Designing a nanobody against a U32 family peptidase from Syntrophothermus

The target sequence, possibly a single domain of the peptidase: MVDPGDQVFLRVETQNIDFLNRIVEGWDGLGIVSTLDRDQGLVVIRVTPDTKPELLNVVRFLPFPAEVLEQK

The starting nanobody, numbered sequentially along its chain: EVQLQASGGGLVQAGGSLRLSCAASGSRVYIYDMAWYRQSPGKERELVAKSAGGRTDYADSVKGRFTISNDAAKNTVDLQMNSLKPEDTAVYYCNADLVIVRGRPVRIEDVWGQGTQVTVSS

Nothing here is measured: all structures and effects on binding are a model's predictions.

Problem: In the binder's CDR1, Tyr32 lies against the target's Val2, Gln7, Val44 and Arg46 and hydrogen-bonds to Gln7. What does Y32W do?

Solution: It is expected to hurt, and the model cannot place the variant reliably. Tryptophan may be too bulky here.

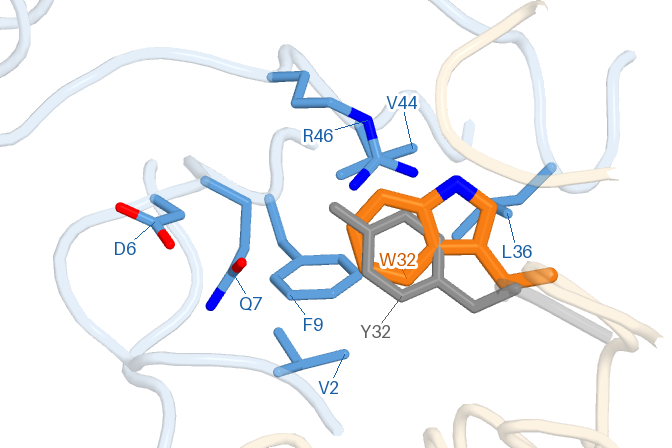
Y32W near the target's Val2, Gln7, Val44 and Arg46, with the old side chain gray, the new one orange and target residues blue. In every panel, a dashed line is a polar contact in that particular model; the description keeps to bonds found in a majority of the models.

Problem: The binder's Asp33 forms a salt bridge with the target's Arg46. How does D33Y fare?

Solution: It underperforms in silico, with no dependable binding pose. Tyrosine lacks the charge that pairs with arginine, a plausible cause.

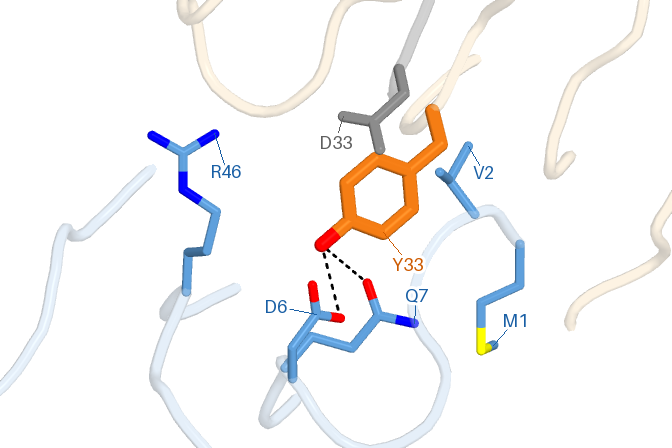
D33Y beside the target's Met1, Val2 and Arg46.

Problem: Y32E puts an acid in place of the binder ring that touches the target's Val2, Gln7, Val44 and Arg46. What follows?

Solution: The mutation is predicted to be deleterious, and the pose becomes uncertain. Despite the nearby arginine, a charge probably suits the two valines poorly.

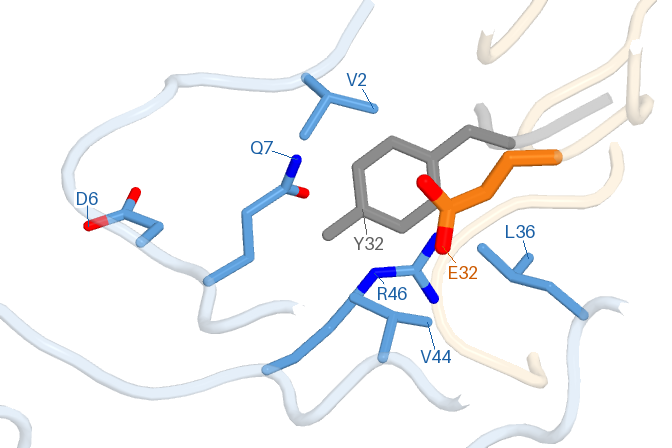
Y32E among the target's Val2, Gln7, Val44 and Arg46.

Problem: D33E lengthens the binder acid that pairs with the target's Arg46. What is the effect?

Solution: The variant scores below the starting design and finds no reliable pose. Since the charge is unchanged, aspartate's shorter reach seems to matter.

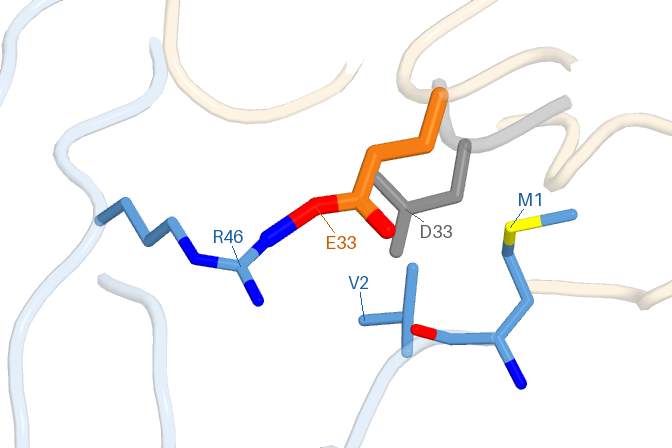
D33E with the target's Met1, Val2 and Arg46.

Problem: In CDR3, the binder's Asp110 only grazes the target's Met1. What happens with D110N?

Solution: It is predicted to be neutral and is not kept. Asn110 makes no lasting contact with the target, so this charge appears to contribute little.

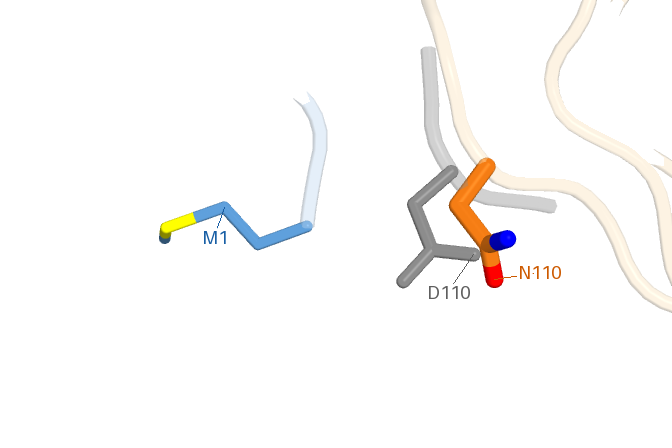
D110N near the target's Met1.

Problem: The binder's Ile31 has no consistent contact with the target, and Gly53 in CDR2 just brushes the target's Arg46. How does I31F/G53A compare?

Solution: It comes out far ahead in the prediction and becomes the best design so far. Ala53 rests against Arg46, Phe31 lightly touches the target's Leu36, and the binder's Val99 now meets Leu36 too. Added nonpolar contact may explain the gain, though neither mutation can be credited alone.

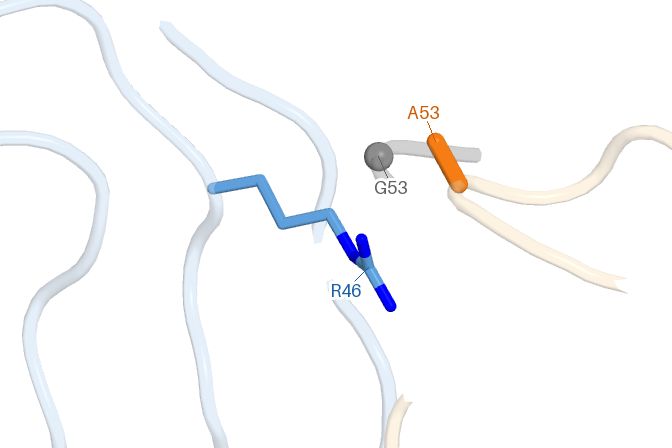
G53A next to the target's Arg46.

Problem: The binder's Val106 touches the target's Phe9 and Leu69 and makes backbone hydrogen bonds with Glu70 and Lys72. What does V106M do?

Solution: It is expected to hurt. Met106 keeps those contacts, but the binder's Val101 loses the target's Leu42. The longer side chain may shift the loop, or may favor an extended backbone less than branched valine does.

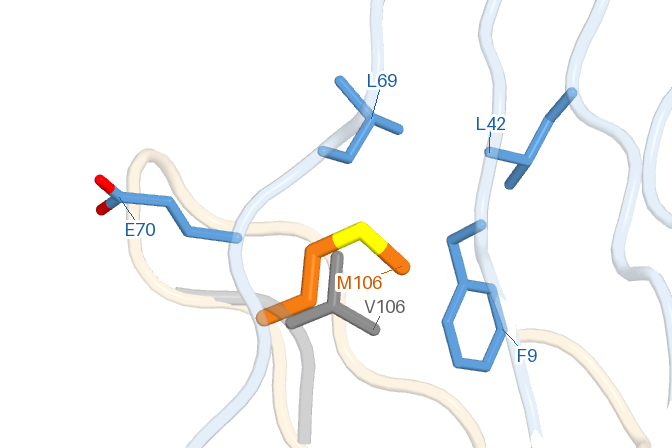
V106M among the target's Phe9, Leu42, Leu69 and Glu70.

Problem: The binder's Pro105 sits along the target's Glu70, Gln71 and Lys72. How does P105S fare?

Solution: It outperforms the best design so far by a wide margin in silico and is carried forward. Ser105 retains only the Lys72 contact, and the binder's Val99 and Val106 lose the target's Leu36 and Leu69, respectively. However, the binder's Gly103 backbone now hydrogen-bonds to the target's Arg11, while the binder's Arg104 lies against the target's Glu67 and pairs backbones with Glu70. Removing the rigid ring probably lets the loop settle along the target.

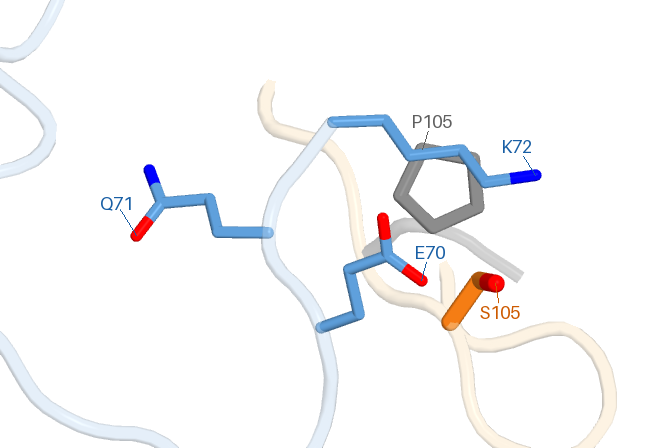
P105S alongside the target's Glu70, Gln71 and Lys72.

Problem: In this updated binder, Tyr32 still touches the target's Val2, Gln7, Val44 and Arg46 and hydrogen-bonds to Gln7. What does Y32W do now?

Solution: It scores far below the best design so far. Trp32 touches the same residues without the hydrogen bond, and the binder's Asp97 gains contact with the target's Met1. The lost bond or an awkward fit of the larger ring could be responsible.

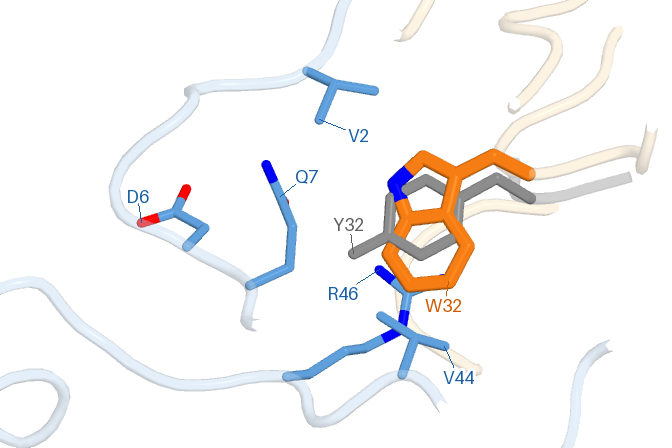
Y32W beside the target's Val2, Gln7, Val44 and Arg46.

Problem: Y32K/S105E changes that same binder tyrosine along with Ser105, which touches the target's Lys72. What is the result?

Solution: The pair is predicted to be strongly deleterious. Lys32 hydrogen-bonds to the target's Gln7 but leaves both valines and brings a positive charge close to Arg46. Glu105 still touches Lys72 but sits near the target's negative Glu70. The binder's Asp97 and Ile108 also lose the target's Val2. Repulsion at either site, or the lost packing, could explain the drop.

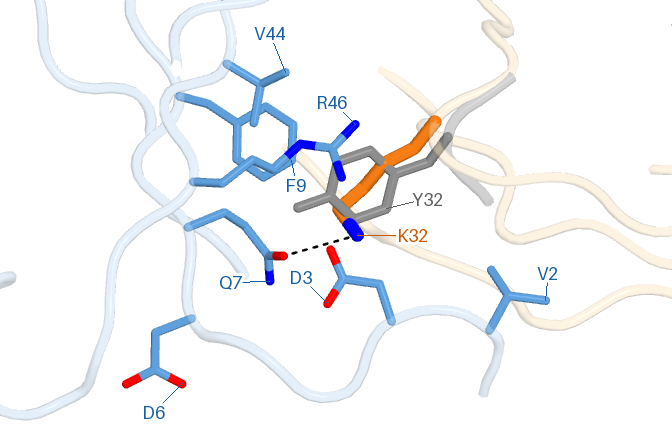
Y32K near the target's Val2, Gln7, Val44 and Arg46.

Problem: The binder's Glu109 makes no sustained contact with the target. How does E109F compare?

Solution: It comes out far behind in the prediction, and its placement is uncertain. The contacts do not explain this; the mutation might alter the shape of CDR3 itself.

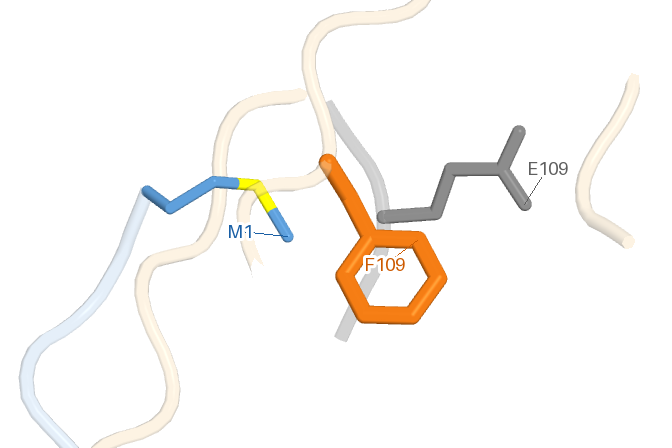
E109F, laid onto the earlier design's pose, near the target's Met1.

Problem: The binder's Arg104 forms a salt bridge with the target's Glu67 and pairs backbones with Glu70. Its Val106 touches the target's Phe9 and Gln71 and pairs backbones with Glu70 and Lys72. What does R104L/V106G do?

Solution: It is expected to hurt greatly, and no trustworthy pose emerges. Leucine cannot form the salt bridge, while glycine removes a nonpolar side chain and loosens the backbone. Either could be the cause.

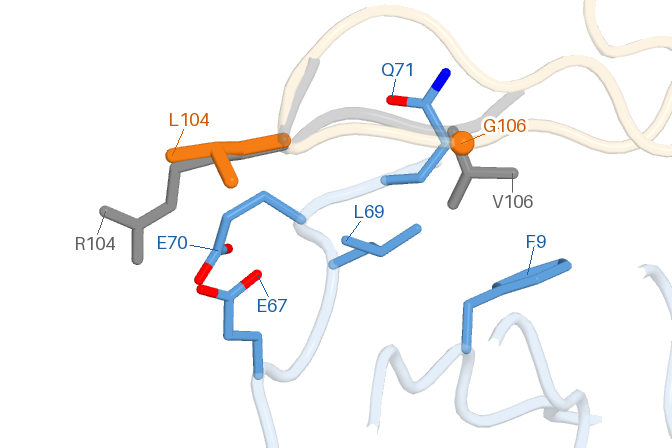
R104L/V106G with the target's Phe9, Glu67, Leu69, Glu70 and Gln71.

Problem: S105A removes the hydroxyl from the binder serine touching the target's Lys72. What follows?

Solution: The variant scores about level, so serine stays. Ala105 touches Lys72 as well, suggesting that the earlier gain came from removing proline rather than adding a hydroxyl.

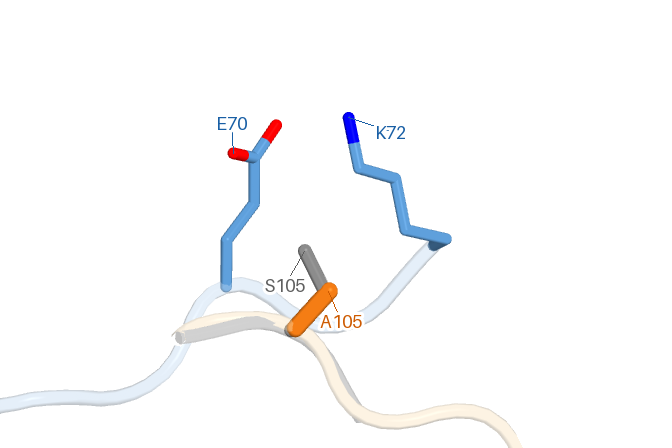
S105A beside the target's Glu70 and Lys72.

Problem: Y32L replaces the binder ring that contacts the target's Val2, Val44 and Arg46 and hydrogen-bonds to Gln7. How does it fare?

Solution: It is predicted to be beneficial and joins the best design so far. Leu32 gives up Gln7 but keeps both valines and Arg46. The binder's Asp33 now reaches the target's Met1 and Val2, and its Asp97 reaches Met1. A compact nonpolar side chain seems to let the surfaces close in. The hydrogen bond appears dispensable, which points to bulk as tryptophan's problem.

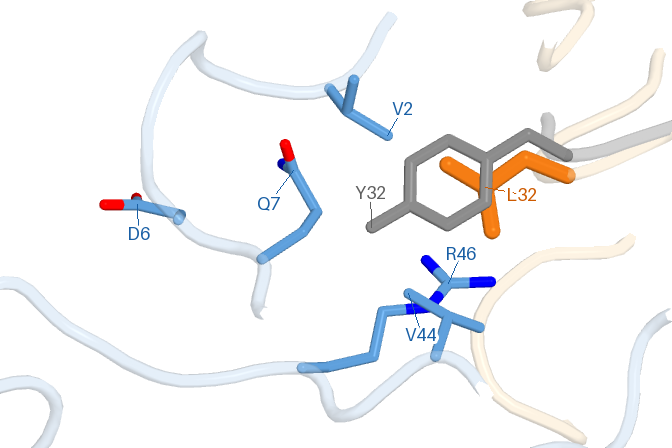
Y32L among the target's Val2, Gln7, Val44 and Arg46.

Problem: The binder's Gly103 hydrogen-bonds through its backbone to the target's Arg11. What happens with G103E?

Solution: The prediction is essentially unchanged, and glycine stays. Glu103 keeps the backbone bond but forms no salt bridge, and only a few packing contacts shift elsewhere. The side chain probably adds little.

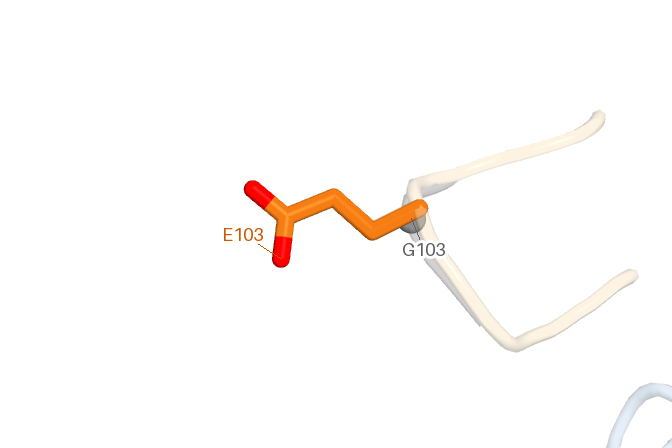
G103E, with no target residue close enough to be drawn.

Problem: The binder's Arg107 makes glancing contact with the target's Lys72. What does R107E do?

Solution: It is predicted to be neutral and is not adopted. Glu107 remains at the fringe of Lys72, and the binder's Ile108 loses the target's Gln7. The charges are probably too loosely associated for the reversal to matter.

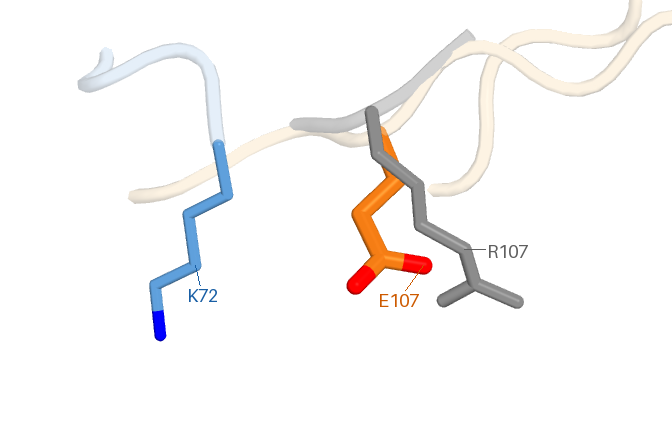
R107E near the target's Lys72.

Problem: The binder's Asp33 touches the target's Met1 and Val2 and forms the salt bridge with Arg46, while its Ser105 now touches the target's Glu70 and Lys72. How does D33G/S105N compare?

Solution: It underperforms in silico. Gly33 only skims Met1 and Val2, and Asn105 keeps just Lys72. The binder's Leu32 gains a backbone hydrogen bond to Arg46, but its Val99, Val106 and Ile108 each lose some packing. The missing salt bridge is a likely cause, although the two mutations cannot be separated.

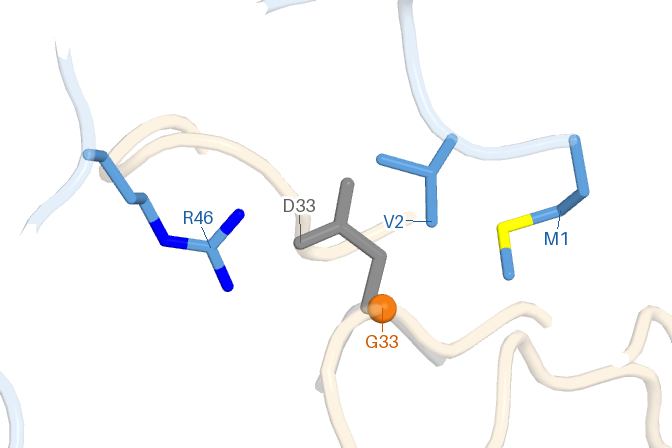
D33G with the target's Met1, Val2 and Arg46.

Problem: The binder's Leu32 nestles against the target's Val2, Val44 and Arg46. What is the effect of L32N?

Solution: The variant comes out far behind in the prediction. Asn32 hydrogen-bonds to the target's Gln7 and Arg46 but abandons the valines, and the binder's Asp97 and Ile108 also lose Val2. With a side chain close to leucine in size, this suggests that polar bonds cannot replace nonpolar packing here.

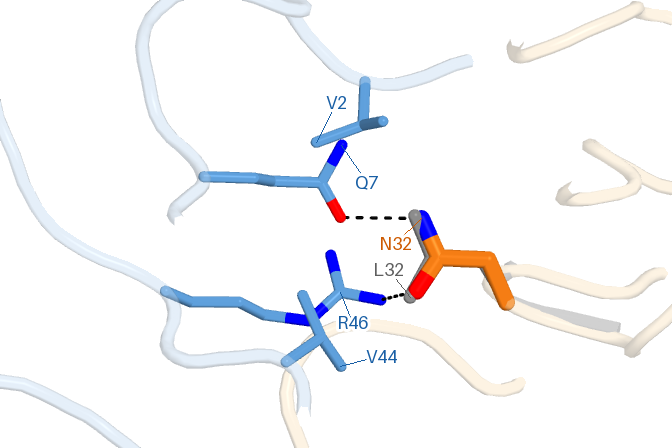
L32N among the target's Val2, Gln7, Val44 and Arg46.

Problem: The binder's Met34 has only slight contact with the target's Met1. How does M34N fare?

Solution: It scores about even with the best design so far and is not kept. Asn34 is just as peripheral, which probably explains the indifference, and the binder's Ile108 loses the target's Gln7.

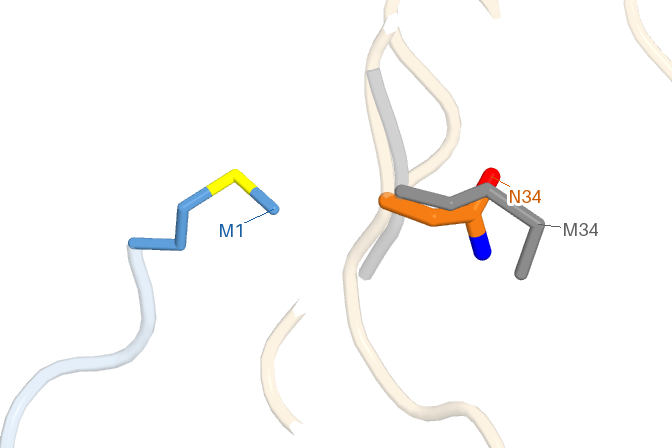
M34N near the target's Met1.

The best design overall carries I31F/Y32L/G53A/P105S. It scores far above the start, and its interface is predicted with confidence.

Its sequence: EVQLQASGGGLVQAGGSLRLSCAASGSRVYFLDMAWYRQSPGKERELVAKSAAGRTDYADSVKGRFTISNDAAKNTVDLQMNSLKPEDTAVYYCNADLVIVRGRSVRIEDVWGQGTQVTVSS

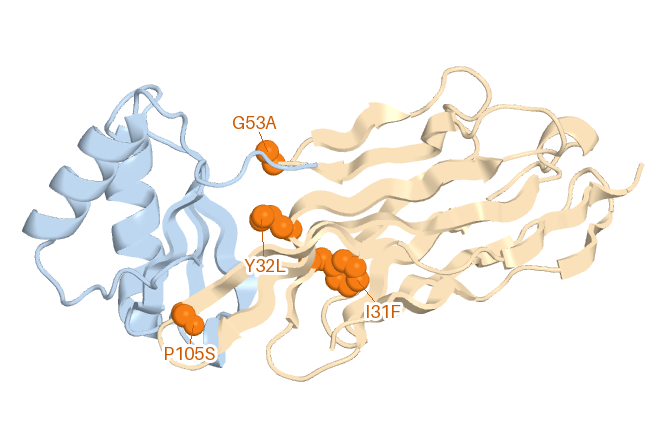
The final complex, with the target pale blue, the binder pale orange and the side chains that differ from the start as orange spheres.

Around the target's Val2, Val44 and Arg46, the predictions favor a medium-sized nonpolar side chain at binder position 32, with leucine the best tried, and aspartate at 33 for the salt bridge. The binder's Phe31 and Ala53 are favored as a pair. Tryptophan, glutamate and asparagine at 32 are disfavored, as are tyrosine and glutamate at 33.

Along the target's Glu67 to Lys72, the predictions favor a CDR3 that pairs backbone to backbone, with serine or alanine rather than proline at 105 and valine rather than methionine at 106. They also support keeping the binder's Arg104 opposite the target's Glu67, though it is never changed alone. The binder's Tyr30, Asp97, Val99, Val101 and Ile108 complete the modelled interface but go untested.

Binder positions 34, 103, 107 and 110 tolerate the mutations tried without predicted gain. Phenylalanine at 109 is disfavored even though the original glutamate has no steady partner on the target, so a position outside the interface is not necessarily free to change.